# Fitting a minibinder to adenosylmethionine decarboxylase

The target, adenosylmethionine decarboxylase from a Candidatus Woesearchaeota archaeon: MEGSHLVGYIQVGKGVDLSSVGAVRSMGKSVCGEAGFRVVSEHHYKFSKPDGITFCFILAESHMVVHTWPEERKLFFDVFSCHRRINSKKMLLILSRNFGGSVKKAAGMRY

The starting 77-residue minibinder: SEADVVRRVVRAQERMARELTGARRARSEVEQLRPGYYQLIIDAGGLEFRIAFVIRNNRLVDILSGAPRPSPRRRRR

Here is the predicted structure of the unmutated complex.
């Protein structure tokens, strides 16, 4: 079986800070920990006008990237594992809990 | 073959774009940047998806979707 890829959008609740690097990092680390992913490195970039963060978590043989739009209170997630099957339903629950929101659209792909 | 993997990735990403946007159709363009490295651009539902992927030994080893963005000034045809 080749890699698994899960992408989608989450609409977050009020009070979820999508413009703070520290907050996005904390929520993303929690997702990785709950999903059983080991984070080996992290990288981010913070935009202005409009505000947003791209945060990349490099995992052993996989990644999770989050793009945020604080003004719209939404984020786009991209989770890929080269050798590990991702349980989409479980992963979506983990994402929504830790980012404090609900998944509005998602697509799962296998290659 | 590498070409077979490319076709599977393109079809899966087109389906993803349609699912995320609700569009019935997706237009895509794939370019090999160097051996094993590809860029894929998909237009669906007014959004542009830019995807980079890497194939080694006929296996997909990495794929990354940039944040989908509103399509640039679209030319009406």
């Amino acid at each position: 079986m080749e890699g698994s890829h899960l992408v989608g959008y989450i609409q977050v609740g009020k009070g979820v800070d999508l413009s703070s690097v520290g907050a996005v990092r904390s929520m993303g680390k929690s997702v990785c920990g709950e999903a059983g992913f080991r984070v080996v490195s992290e990288h981010h970039y913070k935009f202005s006008k409009p505000d947003g963060i791209t945060f990349c978590f490099i995992l052993a043989e996989s990644h999770m990237v989050v793009h945020t739009w604080p003004e719209e209170r939404k984020l786009f997630f991209d989770v890929f594992s080269c050798h590990r099957r991702i349980n989409s339903k479980k992963m979506l629950l983990i994402l929504s809990r830790n980012f404090g929101g609900s998944v509005k659209k998602a697509a799962g792909m296998r290659y | 073959s590498e070409a077979d993997v490319v076709r599977r990735v393109v079809r899966a990403q087109e389906r993803m774009a349609r699912e995320l946007t609700g569009a019935r159709r997706a237009r895509s363009e794939v370019e090999q940047l160097r051996p094993g490295y590809y860029q894929l651009i998909i237009d669906a539902g007014g959004l542009e998806f830019r995807i980079a992927f890497v194939i080694r030994n006929n296996r997909l080893v990495d794929i990354l979707s940039g944040a989908p963005r509103p399509s640039p000034r679209r030319r009406r045809r």

The site lies mostly on the target's β-strands, where aromatic and aliphatic side chains mix with histidines and a few charges. The binder meets it with its first helix, its fourth strand and the following loop.

All structures here are computed, and each mutation's effect is judged from a predicted complex rather than measured. Every variant is made from the best design so far, called the template, and compared with it.

## Helix position 20 and the loop

Q: Binder L20 rests against target F76, K105, A106 and A107. Strand residue I63 touches target H5, F80 and Y111 and makes a backbone hydrogen bond to H63. Is L20V+I63V predicted to bind better?

A: No, it is predicted worse, and no reliable pose emerges. Both side chains shrink, which may loosen packing, but their effects cannot be separated here.

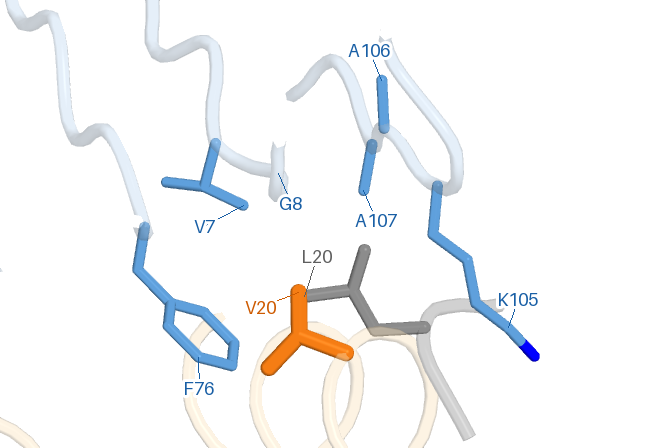
L20V near target V7, F76 and A107, with the old side chain gray, the new one orange and target residues blue. Only one of the repeated predictions is pictured each time, with dashes for its possible hydrogen bonds; only those that persist from model to model count as bonds in the text.

Q: Does predicted binding rise with L20E, which replaces the leucine lying against target F76 and K105 to A107?

A: No, it falls steeply, and the binder's placement becomes uncertain. Despite the nearby lysine, this largely nonpolar patch probably cannot repay the cost of burying a carboxylate.

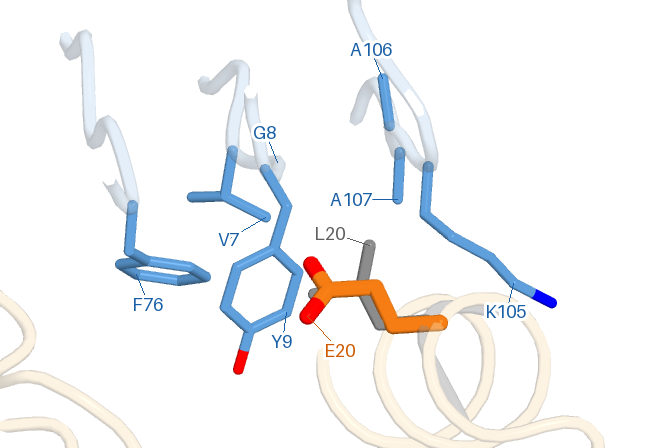
L20E laid onto the template's pose, near target F76, K105 and A107.

Q: Binder loop residue P68 leans on target F76. Is P68D expected to be better, worse or equivalent?

A: It is a worse predicted binder. Aspartate only grazes target W69, while binder L20 shifts from F76 to V7. A charged group likely covers the aromatic ring less well than proline.

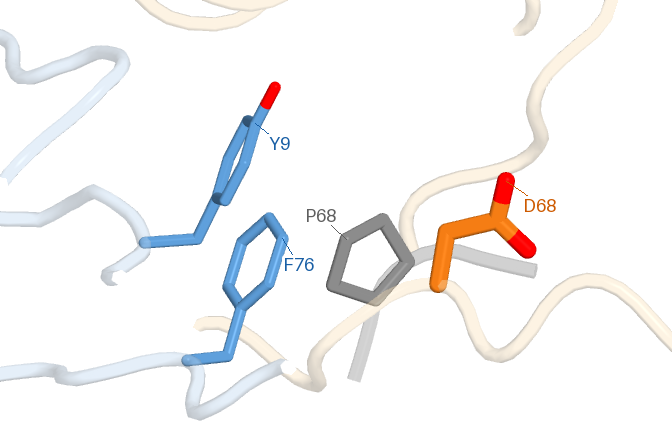
P68D beside target Y9 and F76.

Q: What happens to modelled binding if P68A puts alanine in place of that proline on target F76?

A: It decreases sharply, leaving no dependable pose. Since an uncharged replacement also suffers, proline's ring probably matters, through packing, loop rigidity or both.

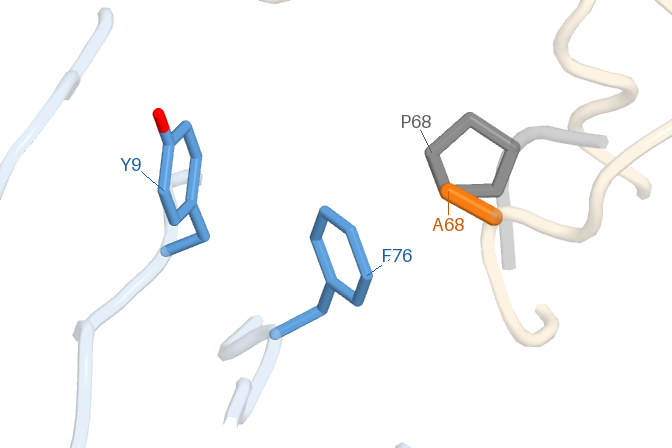
P68A beside target Y9 and F76.

Q: L20K again changes the leucine touching target F76 and K105 to A107. How should it rank against the template?

A: Far below in predicted binding, without a trustworthy pose. Both charges fare badly, suggesting that this position needs hydrophobic bulk.

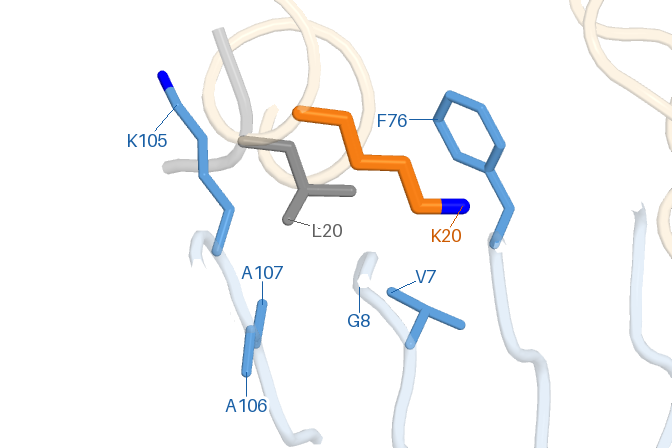
L20K among target V7, F76, K105 and A107.

Q: Binder loop residue A67 touches target H67 and W69, with a backbone hydrogen bond to H67. Is A67P predicted to bind better?

A: Yes, and it becomes the template. Proline gives up the hydrogen bond but keeps both neighbors and adds target F76. Binder M16 gains target H5 and G108, L20 trades F76 for V7, and I63 leaves Y111. The ring may stiffen the loop while covering more aromatic surface.

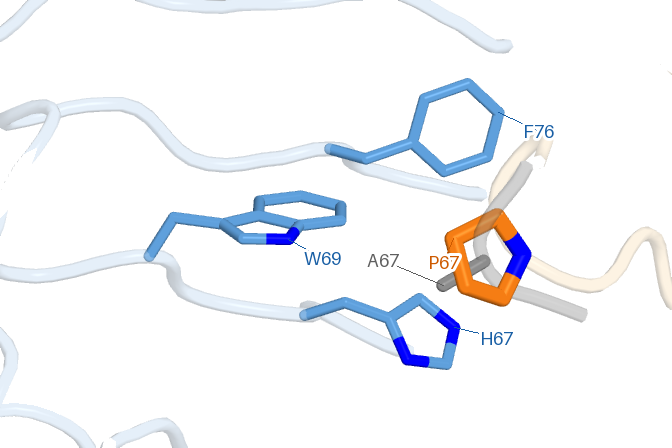
A67P with target H67, W69 and F76.

## The helix face and the fourth strand

Q: Binder helix residue A12 sits against target M109 and Y111. Does predicted binding rise after A12N?

A: Yes, it rises, and A12N joins the template. Asparagine retains both contacts and hydrogen bonds to the target's R110 backbone, plausibly because its short amide just spans the gap. Binder R8 also gains target Y111, and binder R59 bonds to the target's C82 backbone.

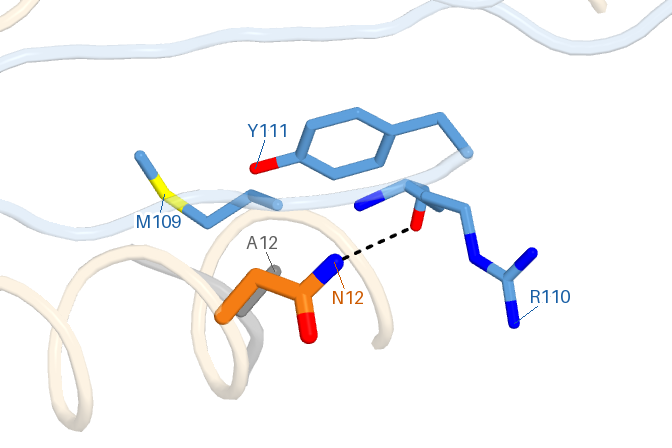
A12N with target M109, R110 and Y111.

Q: Binder I63 now touches target H5 and F80, with its backbone bonded to H63. Is I63V alone expected to be better, worse or equivalent?

A: Equivalent in the prediction, so the template stays. Valine loses the hydrogen bond but still meets both rings, so isoleucine's extra carbon seems dispensable. This points toward L20V as the earlier problem, although the template has since changed.

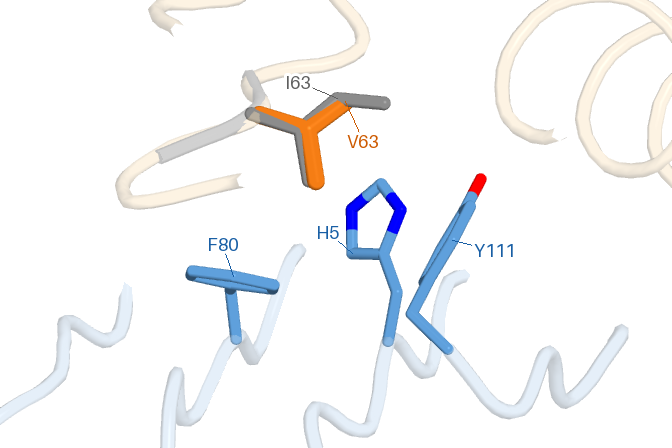
I63V near target H5, F80 and Y111.

Q: Binder N12 contacts target M109 to Y111, and strand residue S65 makes a backbone hydrogen bond to target D78. What happens to modelled binding with N12W+S65R?

A: It decreases greatly, and no convincing pose remains. Either large side chain could crowd the interface, and the pair does not reveal which.

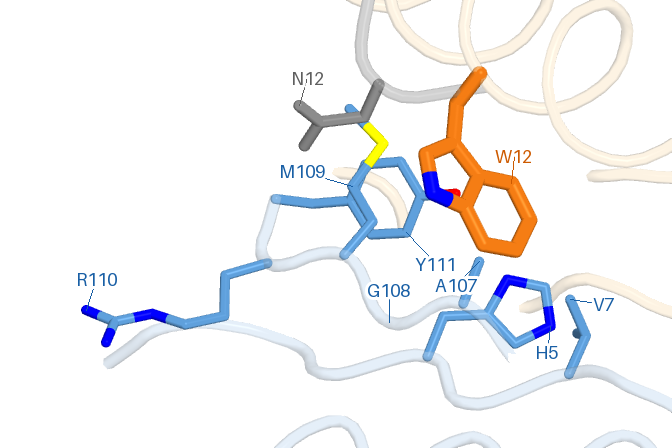
N12W near target H5, M109, R110 and Y111.

Q: Binder helix residue R8 lies against target Y111, and strand residue L64 against target V65. Where should R8K+L64N rank?

A: Below the template in predicted binding. K8 keeps Y111, but N64 leaves V65 and merely brushes target D78. Binder R15 swaps its bond to the target's G108 backbone for contact with M109, and M16 gains H5 and G108. Losing leucine's nonpolar contact is a plausible cause, though neither mutation is isolated.

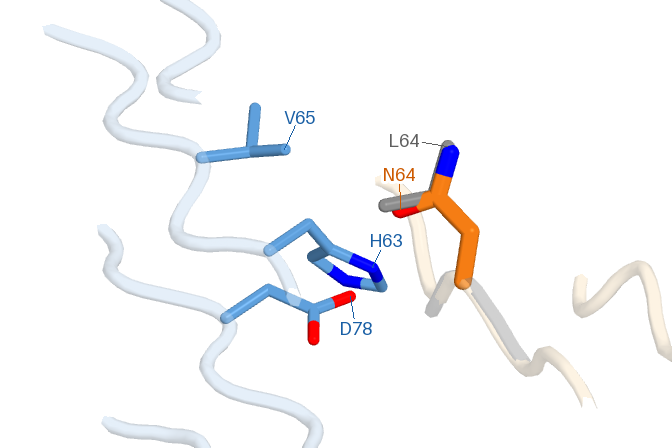
L64N near target H63, V65 and D78.

Q: Binder strand residue D62 only skims target H63 and F80. Is D62A predicted to bind better?

A: No, it is predicted worse. Alanine retains just a faint contact with F80. Aspartate may offer the histidine a polar partner, but such light contacts explain little.

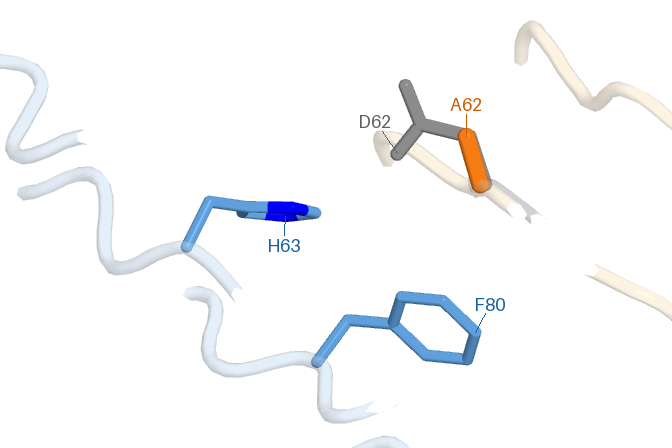
D62A beside target H63 and F80.

Q: Binder N12 touches target M109 and Y111 and bonds to the R110 backbone. Does predicted binding rise with N12V?

A: No, it falls a long way. Valine keeps the packing but cannot make that bond. Binder R15 and R59 also lose their bonds to the target backbone, and P67 leaves target F76. The missing amide and valine's β-branching, which is awkward in helices, may both contribute.

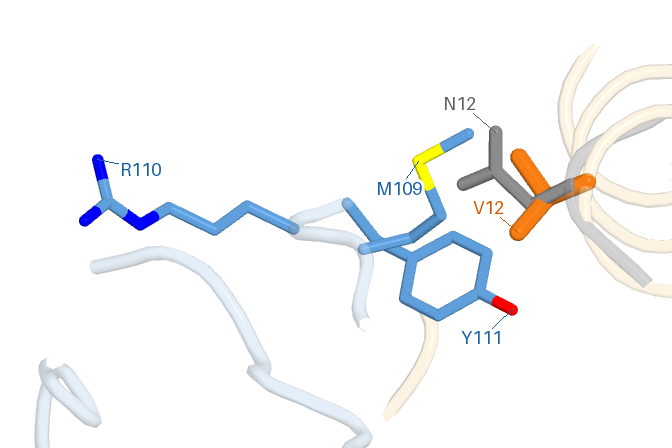
N12V with target M109, R110 and Y111.

## The middle of the helix and the strand-loop junction

Q: On the binder helix, V9 meets target Y111, while M16 spans target V7, A107 and M109. Is V9F+M16K expected to be better, worse or equivalent?

A: It is a far worse predicted binder, with no credible placement. Lysine brings charge to a nonpolar patch and phenylalanine may crowd Y111, so either could be responsible.

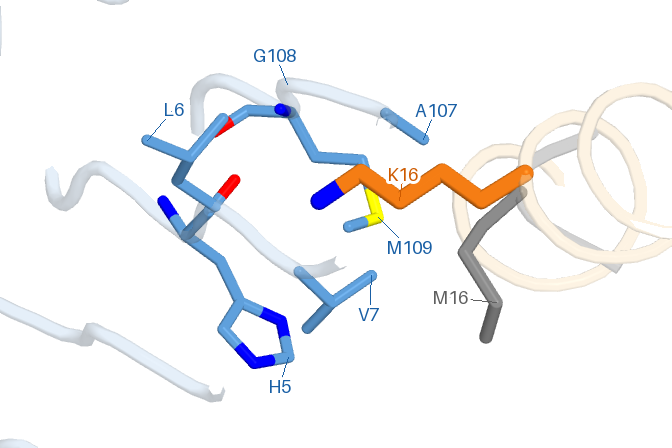
M16K laid onto the template's pose, near target V7, A107 and M109.

Q: Binder M16 covers target V7, A107 and M109, and D62 lightly touches target H63 and F80. What does M16L+D62S do to modelled binding?

A: It decreases. L16 exchanges V7 for target G108, and S62 only grazes F80. Binder R15 and L20 gain packing, but N12, R15 and R59 lose their bonds to the target backbone. Branched leucine may reseat the helix, although D62A suggests that losing aspartate could itself be costly.

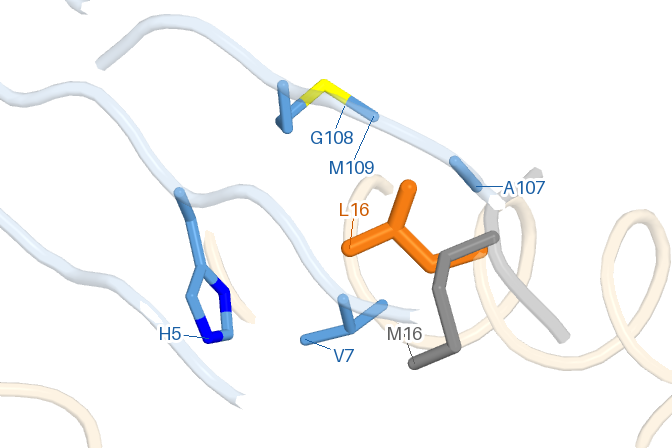
M16L among target V7, A107, G108 and M109.

Q: Binder helix residue R15 hydrogen bonds to the target's G108 backbone. How should R15Q rank?

A: Below the template in the prediction. Glutamine rests on target M109 instead, while binder M16 gains target H5 and L20 gains V7 and A107. The shorter side chain probably cannot reach the backbone, and the added packing does not seem to compensate.

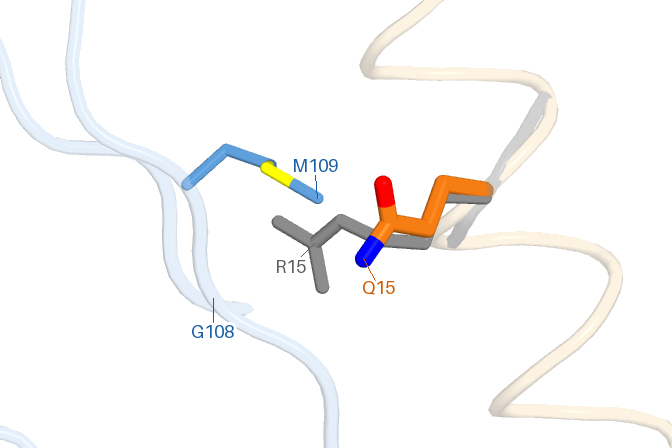
R15Q beside target G108 and M109.

Q: Binder N12 engages target M109 to Y111, and loop residue G66 just brushes target F76. Is N12M+G66I predicted to bind better?

A: No, it is predicted far worse. M12 keeps the packing without the R110 bond, I66 finds no lasting contact, and binder R15 and R59 lose their bonds to the target backbone. The cost could come from losing the amide, glycine's backbone freedom or both.

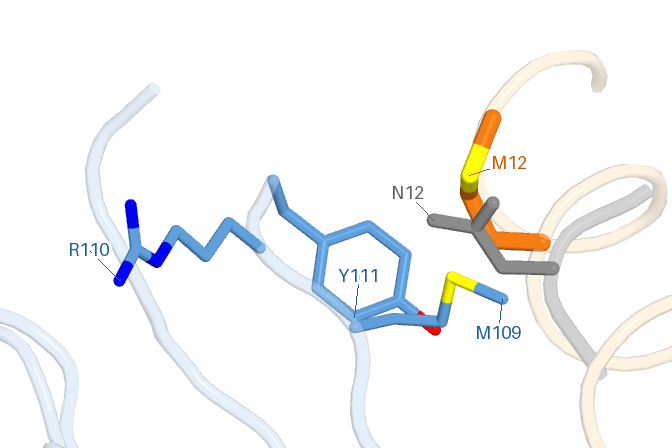
N12M with target M109, R110 and Y111.

Q: Binder I63 touches target H5 and F80 and bonds through its backbone to H63, while S65 makes only a backbone bond to target D78. Does predicted binding rise after I63V+S65M?

A: Yes, it rises, and both mutations enter the template. M65 keeps the D78 bond and reaches target V7 and F76, while V63 keeps its packing but loses the H63 bond. Binder R15, M16 and L20 gain target M109, H5 and V7 respectively, though R15 and R59 lose their bonds. Because I63V alone is neutral on the same template, S65M likely supplies the gain by covering nonpolar surface beyond serine's reach.

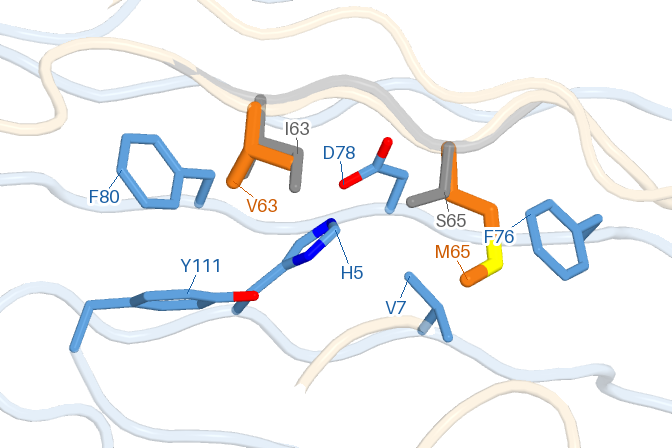
I63V+S65M among target H5, V7, F76, D78 and F80.

## The whole interface

The best design carries A12N+I63V+S65M+A67P. Its modelled interface is confident, and it is predicted to bind far better than the start.

Its sequence: SEADVVRRVVRNQERMARELTGARRARSEVEQLRPGYYQLIIDAGGLEFRIAFVIRNNRLVDVLMGPPRPSPRRRRR

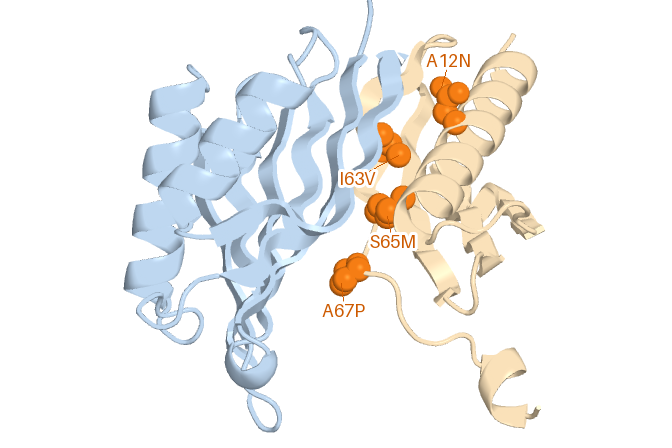
The final complex, with the target pale blue, the binder pale orange and side chains that differ from the start as orange spheres.

The predictions favor nonpolar coverage of target V7, F76, A107 and M109 by binder M16, L20 and M65. In the loop, they favor prolines at 67 and 68, which together meet target Y9, H67, W69 and F76. Binder position 63 accepts isoleucine or valine against target H5 and F80, while V9, Q13, L60 and L64 provide contacts that no single mutation tests.

Around this core, the predictions prefer binder N12, R15 and D62. In the final model D62 hydrogen bonds to target H63, but N12 and R15 only pack, so their earlier bonds may not fully explain their value.

The changes to avoid, as predicted, are a charge at 20, valine at 12, glutamine at 15, alanine at 62 and loss of P68. Evidence from paired mutations also warns, less firmly, against bulk at 9, 12 or 66, positive charge at 16 or 65, and a polar residue at 64.